User: The target is a nuclear transport factor 2 family protein from Luedemannella, and the sequence may be one domain of it. The binder is a nanobody. Residues are numbered sequentially along each chain.
Target sequence: MAEPDLRSLLEHHVEQFNEAVRTGDFAQFGKGFADDAVLRFDGVPVGPFRGRTAIVDAYVTQPPLDTMALTSMEEIGGDAVRASFEWDEGGTGNMFLRWDGPAVVELVIAFD
Starting binder sequence: EVQLVESGGGLVQAGGSLRLSCVASGIDVEDKLLAWYRQPPGNERDWVATIYYKMPFYADSVKGRFTVSRDNAKNTLYLQMNSLEPEDTATYYCWDRKEKIWGQGTLVTVSS

This is the structural model for those sequences.
């Protein structure tokens, strides 16, 4: 199996996130995370959330109510990106994502 | 000069409700990451809730009971507190992340 490129992985992650916002189904979104993945927020004192179950619980308990659009991406080494995004209703942020194969193993979300 | 002024505190019986206000001057609340913190008597200041655009975040101890919101026209941040418990007794402060400015606080006392 060919390794997916980081741009495709990032776009898929954002598509799955936005779909979860629209449907309310964050359990489906959680399937994109490794079982030992870590989610952390900068600027808000929640988390870190360790493991897929904790990550899904975090999203289900306090679901995001807005979709995002990517505005930039920078590859970091061979397995990670730093990306900027805008919320549809306003606001900007950035995120760091690292993958192992197709699975997200680390996600850090910061708001600007 | 940026200023945040809290109001709406007072004495309320357990199970009751109270709405706190934080009026800002020198900034517009619309595009800021703003938070409520509280300091129980004799204790450290604890995070309560944060809002950035349409994304609220809550401490576990207040989820489902407290709602953070803002009114951009009145340049005011709100904290709606329902199902109050004696453990919610504290001085409540609003906080602007960017300017690192605190209000003077408003005292909430929840009696049994």
């Amino acid at each position: 199996m060919a390794e997916p490129d980081l741009r495709s992985l990032l776009e898929h992650h954002v598509e799955q996130f936005n779909e979860a916002v629209r449907t309310g189904d964050f359990a489906q979104f959680g399937k994109g995370f490794a079982d030992d993945a870590v989610l952390r927020f900068d600027g808000v004192p929640v988390g870190p959330f360790r493991g897929r179950t904790a990550i899904v619980d975090a999203y289900v308990t306090q679901p995001p109510l807005d979709t995002m659009a990517l505005t930039s991406m920078e590859e970091i080494g061979g397995d990670a990106v730093r990306a900027s995004f805008e919320w549809d209703e306003g606001g900007t942020g950035n995120m760091f994502l690292r993958w192992d194969g197709p699975a997200v193993v680390e996600l850090v979300i910061a708001f600007d | 000069e940026v200023q945040l002024v809290e109001s709406g505190g007072g004495l309320v019986q357990a199970g009751g409700s109270l709405r706190l206000s934080c009026v800002a001057s020198g900034i517009d609340v619309e595009d800021k990451l703003l938070a409520w913190y509280r300091q129980p008597p004799g204790n450290e200041r604890d995070w309560v809730a944060t809002i950035y655009y349409k994304m609220p975040f809550y401490a576990d101890s207040v989820k489902g009971r407290f709602t953070v919101s803002r009114d951009n026209a009145k340049n005011t941040l709100y904290l709606q507190m329902n199902s109050l418990e004696p453990e919610d007794t504290a001085t409540y402060y609003c906080w602007d992340r960017k300017e690192k400015i605190w209000g003077q606080g408003t005292l909430v006392t929840v009696s049994s």
How does the starting design sit?

Advisor: Every structure and every verdict on binding here is computed; none comes from an experiment. In the model, CDR2 does most of the work. The binder's Tyr52 lies against the target's Gly91 and Phe111, and its side chain hydrogen-bonds to the backbone of Thr92 and Asp112. Tyr53 covers Gly90 and Gly91, Lys54 forms a salt bridge with Glu89, Met55 rests on Trp87 and Phe111, and Phe57 meets Val44 and Phe111. Around this core, framework Trp47 contacts Val44, Pro45 and Val46, framework Lys63 contacts Thr61 and Gln62, and CDR3's Arg97 sits on Gly43 with a hydrogen bond to the backbone of Phe111.

User: The first step pairs P56S in CDR2 with R97Q in CDR3. Do these mutations damage the interface?

Advisor: No, they likely benefit binding, and both are carried forward. The contacts don't show why. Position 56 only grazes the target's Gln62 before and after, while Gln97 gives up arginine's hydrogen bond and keeps just a light touch on Gly43. Lys54's salt bridge with Glu89 also disappears from the model.

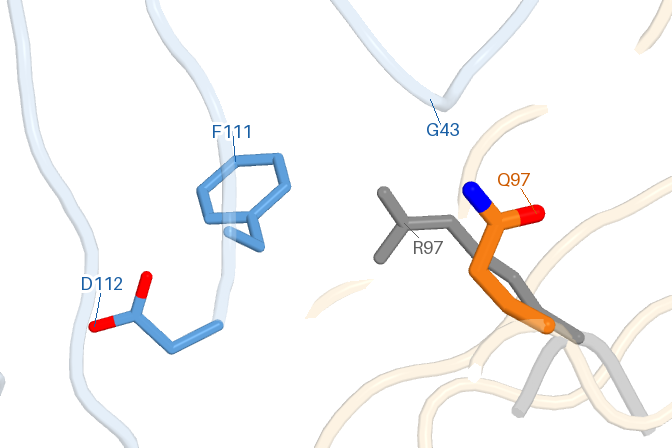
R97Q near the target's Gly43, Phe111 and Asp112, with the old side chain gray, the new one orange and the target blue. Throughout, dashed lines are the polar contacts of just the one model drawn; the text follows the consensus of the predictions, so the two can differ.

User: The next step makes M55L and S56I, both in CDR2. Should I expect a boost in binding?

Advisor: Yes, a boost is likely, and both mutations join the incumbent. Leu55 keeps methionine's contacts with Trp87 and Phe111, probably because both side chains are hydrophobic. Ile56, like serine, hardly reaches Gln62. The gain can't be divided between the two.

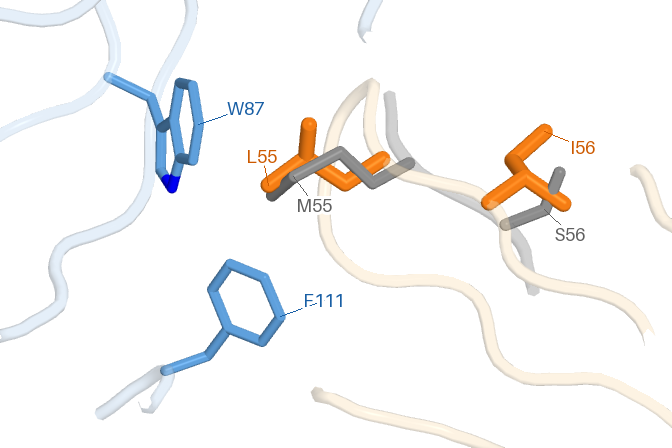
M55L and S56I, with the target's Trp87 and Phe111 drawn.

User: Now T50D and Y52S, again in CDR2. Do they render the binder less effective?

Advisor: Yes, far less effective, by prediction, so the incumbent stays. It has Thr50 against Val44, and Tyr52 on Gly91 and Phe111 with a hydrogen bond to the backbone of Thr92. The variant's own placement is too uncertain to read contacts from. Serine is much smaller than tyrosine and aspartate puts a charge near a hydrophobic valine, so either could hurt; this step doesn't separate them.

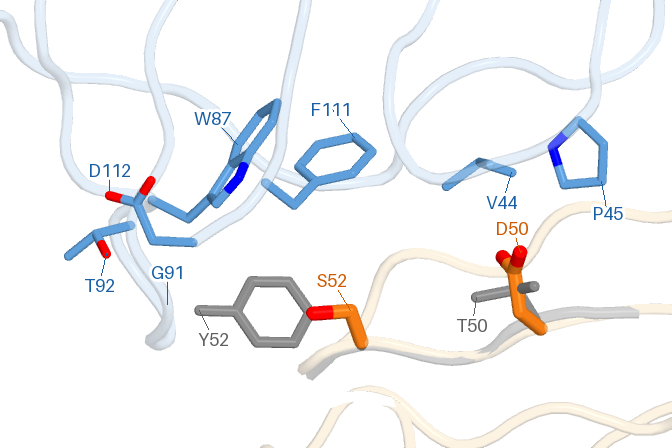
T50D and Y52S laid onto the earlier design's pose, with target residues including Val44, Gly91, Thr92 and Phe111.

User: Predict the consequence of Y52A together with K54G.

Advisor: Probably much weaker engagement; neither mutation is kept. Ala52 still touches Phe111 but loses Gly91 and the hydrogen bond to Thr92. Gly54 has no side chain to hold Glu89, though its backbone bonds to that of Leu65. Neighboring residues pick up Trp87, Pro64 and Leu65, which evidently doesn't compensate. The blame can't be split here.

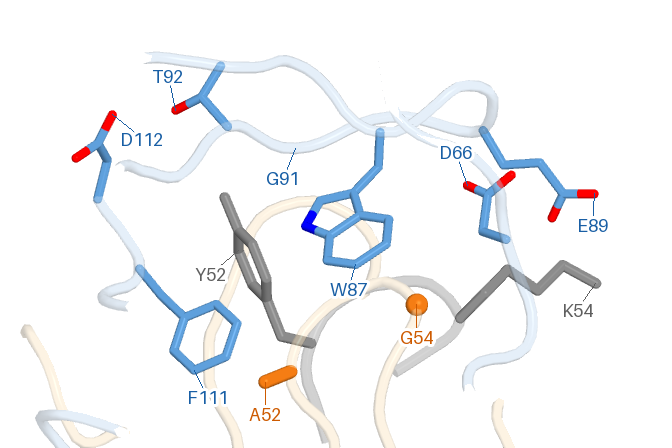
Y52A and K54G, with target residues including Trp87, Glu89, Thr92 and Phe111.

User: Phe57 sits at the far end of CDR2. Does the F57L variant lose or gain affinity relative to the incumbent?

Advisor: Neither, according to the prediction, so the incumbent keeps Phe57. There, phenylalanine spans Phe41, Val44, Val46 and Phe111, whereas Leu57 rests on Gln62 instead. Lys54 gains contact with Asp66, and Leu55 loses Trp87. Phenylalanine's wider contacts seem to add little to the predicted binding.

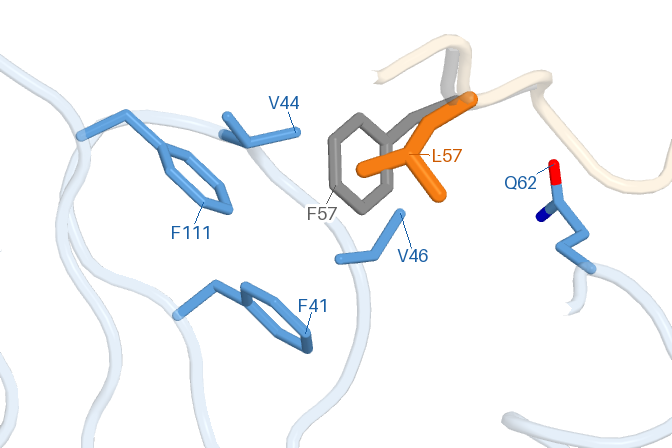
F57L beside the target's Phe41, Val44, Val46, Gln62 and Phe111.

User: What consequence do L55P and I56A have for binding?

Advisor: Binding is expected to become much weaker, and both are dropped. Pro55 keeps Trp87 but loses Phe111, and Trp47 loses Val44. Ala56 grazes Gln62 just as isoleucine does. Tyr52 gains contact with Asp112 and Lys54 with Asp66, without rescuing the variant. Proline's rigidity may disturb the loop, but the pair leaves that unproven.

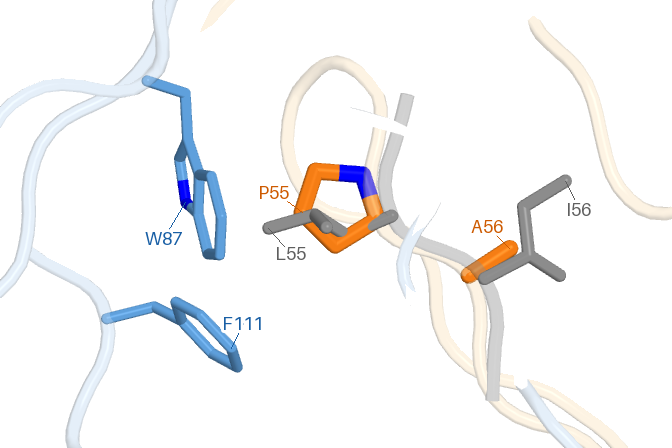
L55P and I56A, with the target's Trp87 and Phe111 drawn.

User: Take Y52I alone. Would it damage the interface?

Advisor: Yes, binding likely suffers badly, and Tyr52 stays. With a single mutation, the loss belongs to this position. Isoleucine is hydrophobic but has neither an aromatic ring nor a hydroxyl, so it can't replace tyrosine's side-chain hydrogen bond to the backbone of Thr92. The model gives no reliable placement for the variant, so its actual contacts remain unknown.

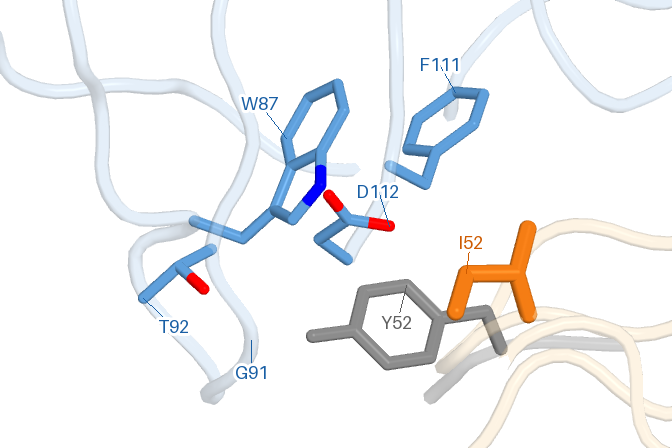
Y52I, with the target's Trp87, Gly91, Thr92, Phe111 and Asp112 drawn.

User: Back to position 57, this time with F57I. Should I expect a boost?

Advisor: No, expect no change; the incumbent is retained. Ile57 only brushes Val44, Val46 and Gln62, where phenylalanine makes fuller contact with Phe41, Val44, Val46 and Phe111. As with leucine, a smaller hydrophobic side chain appears to be enough.

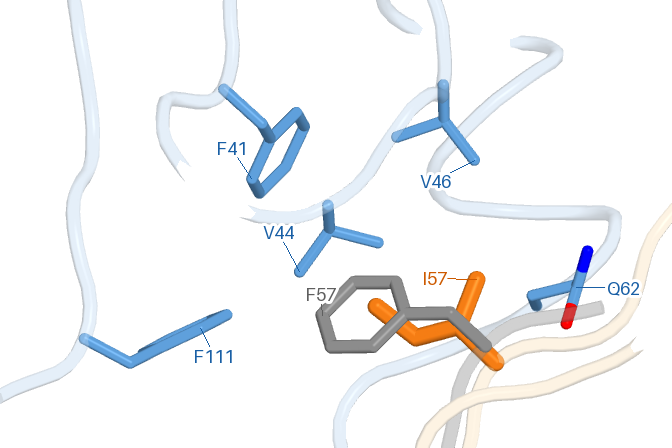
F57I beside the target's Phe41, Val44, Val46, Gln62 and Phe111.

User: Does combining Y52V with F57E make the binder less effective?

Advisor: Yes, it is predicted to be far less effective, and the incumbent stands. Valine lacks tyrosine's ring and hydroxyl, while glutamate brings a negative charge to a largely hydrophobic patch. The variant's pose is unreliable, and Y52I already shows that changing Tyr52 can be costly by itself, so the effect of Glu57 stays open.

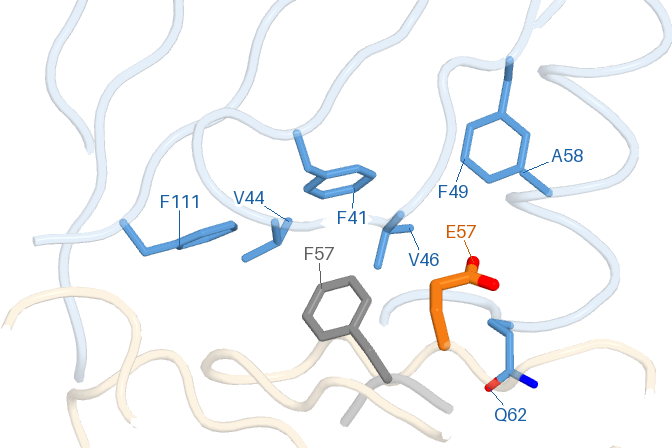
F57E, with target residues including Phe41, Val44, Val46 and Phe111.

User: Predict the consequence of Y52W with L55N.

Advisor: Probably much weaker engagement, so neither is adopted. Trp52 stays on Gly91 and Phe111 and adds contact with Thr92, but the hydrogen bond to that residue's backbone is gone. Asn55 keeps Trp87 and loses Phe111. Tryptophan's greater bulk may fit poorly, yet this step alone can't say which mutation is responsible.

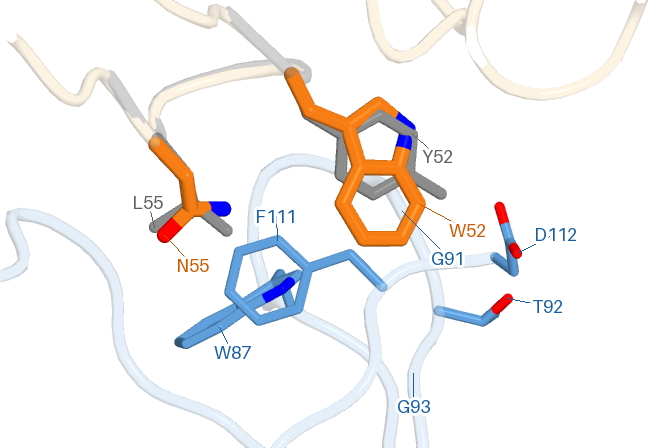
Y52W and L55N, with target residues including Trp87, Gly91, Thr92 and Phe111.

User: And L55N on its own: does it lose or gain affinity relative to the incumbent?

Advisor: It gains affinity, by prediction, and Asn55 is carried forward. Asparagine touches Trp87 and Phe111 just as leucine does, so the contacts don't account for the improvement. The result does clarify the previous step: since L55N helps alone, Y52W is the likely source of that loss.

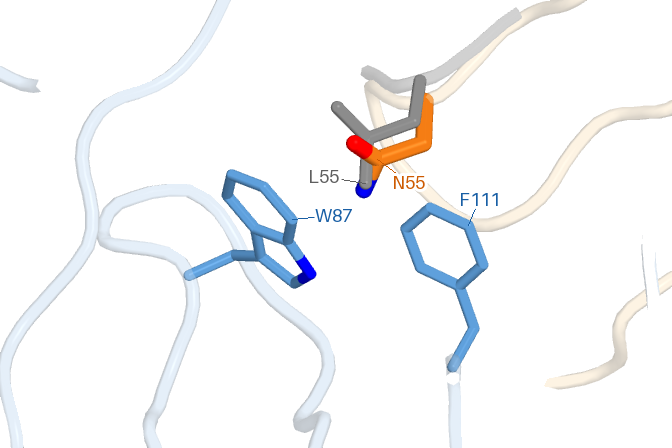
L55N beside the target's Trp87 and Phe111.

User: What do D31E, in CDR1, and F57L do to binding on this updated incumbent?

Advisor: Nothing notable is expected, so neither is kept. Residue 31 has no steady contact with the target as either acid. Leu57 holds Phe41, Val44 and Phe111 and trades Val46 for Gln62. Leu33 gains Phe111, while Tyr52's hydrogen bond to Asp112 and Lys54's salt bridge with Glu89 drop out of the model.

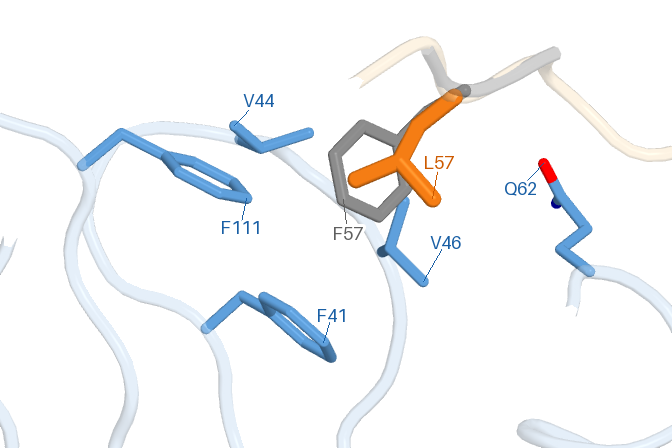
F57L beside the target's Phe41, Val44, Val46, Gln62 and Phe111.

User: Y53N and K54R change neighbors in CDR2. Would they damage the interface?

Advisor: Yes, binding likely suffers badly; Tyr53 and Lys54 remain. In the incumbent, Tyr53 covers Gly90 and Gly91, and Lys54 pairs with Glu89. Asparagine is smaller and not aromatic, whereas arginine keeps the positive charge, so the loss of Tyr53 is a plausible cause. Still, the mutations aren't separated, and the variant's pose is too uncertain to help.

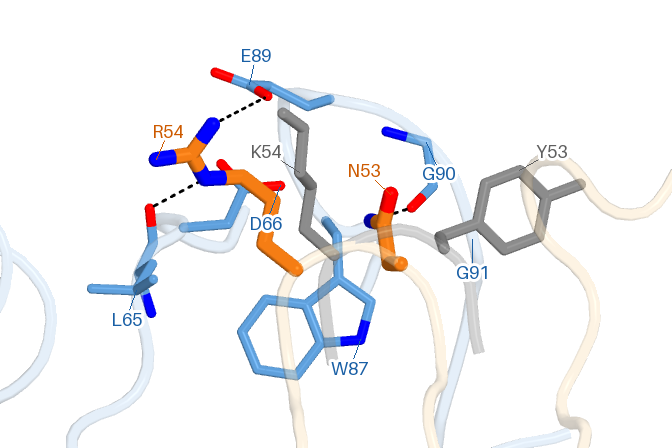
Y53N and K54R, with target residues including Glu89, Gly90 and Gly91.

User: Should I expect E30K in CDR1, together with F57L, to boost binding?

Advisor: No, expect no change; the incumbent stays. Position 30 reverses its charge, but neither side chain has a steady contact with the target. Leu57 keeps Phe111 and adds Gln62 while leaving Phe41, Val44 and Val46. Leu33 gains Phe111, and Lys54 loses its salt bridge, again with no predicted penalty overall.

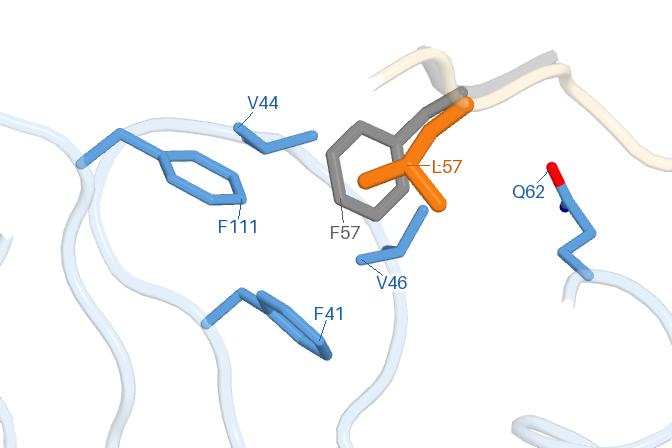
F57L beside the target's Phe41, Val44, Val46, Gln62 and Phe111.

User: Do Y52S and Y53R render the binder less effective?

Advisor: Yes, far less effective, by prediction, and both tyrosines stay. Ser52 keeps Phe111 but loses Gly91 and the hydrogen bonds to the backbone of Thr92 and Asp112, as might be expected of so short a side chain. Arg53 bonds to the backbone of Glu89 and Gly90, and Leu33 gains Gly43, yet these don't make up the loss.

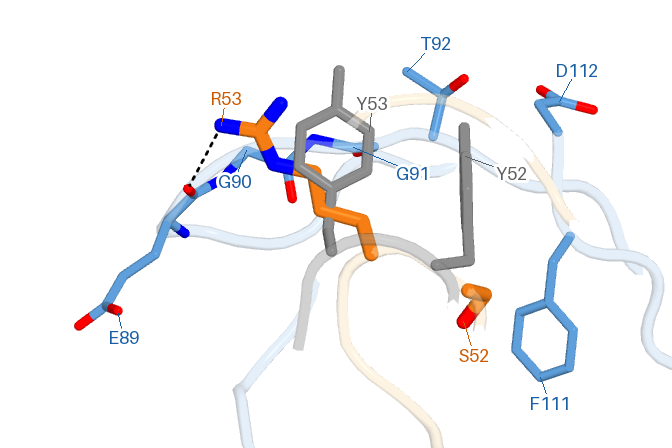
Y52S and Y53R, with target residues including Glu89, Gly91, Thr92 and Phe111.

User: Predict the consequence of T50G with Y53Q.

Advisor: Probably much weaker engagement, so the incumbent is unchanged. Gly50 loses Val44, having no side chain to offer, although Leu33 picks that residue up. Gln53 still covers Gly90 and Gly91 but is not aromatic. Which change matters more is unresolved.

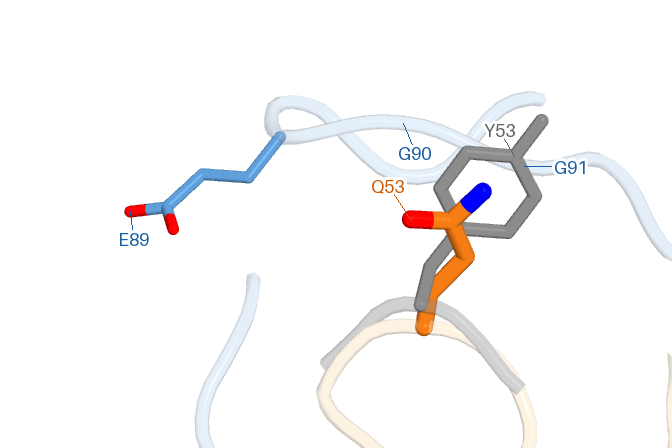
Y53Q beside the target's Glu89, Gly90 and Gly91.

User: Which design ends up best?

Advisor: The one carrying P56I, R97Q and M55N relative to the start. It is predicted to bind far better than the starting design, with moderate confidence in its interface.
Final binder sequence: EVQLVESGGGLVQAGGSLRLSCVASGIDVEDKLLAWYRQPPGNERDWVATIYYKNIFYADSVKGRFTVSRDNAKNTLYLQMNSLEPEDTATYYCWDQKEKIWGQGTLVTVSS

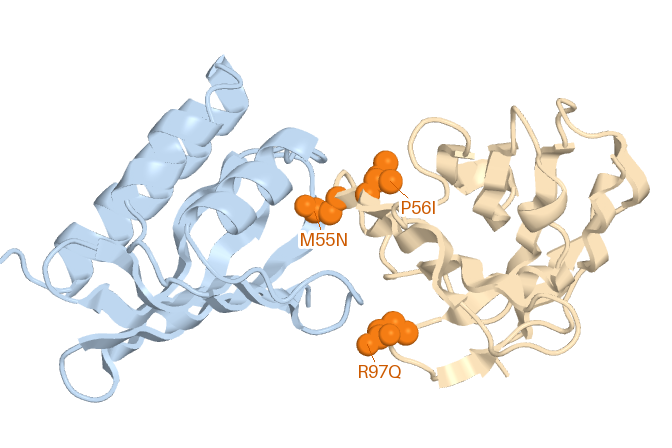
The whole final complex, with the target pale blue, the binder pale orange and the side chains that differ from the start as orange spheres.

User: So what does this target want from a binder?

Advisor: The predictions favor a CDR2 built around Tyr52, whose ring meets Gly91 and Phe111 while its hydroxyl-bearing side chain bonds to nearby backbone. Isoleucine alone is costly there, tryptophan very likely is too, and the variants with serine, alanine or valine all fall far behind.

Keeping Tyr53 over Gly90 and Gly91 and Thr50 against Val44 also looks wise, though their replacements were only tried in pairs. Lys54 suits the acidic Glu89, but its salt bridge comes and goes without a consistent predicted penalty.

At position 55, facing Trp87 and Phe111, asparagine is favored over leucine; proline is best avoided, with some doubt because it came with I56A. Position 57 accepts phenylalanine, leucine or isoleucine about equally, while glutamate remains unresolved. Arg97 appears dispensable, since glutamine arrives in an improved pair. Trp47 and Lys63 hold the edges of the interface, but no step tests them.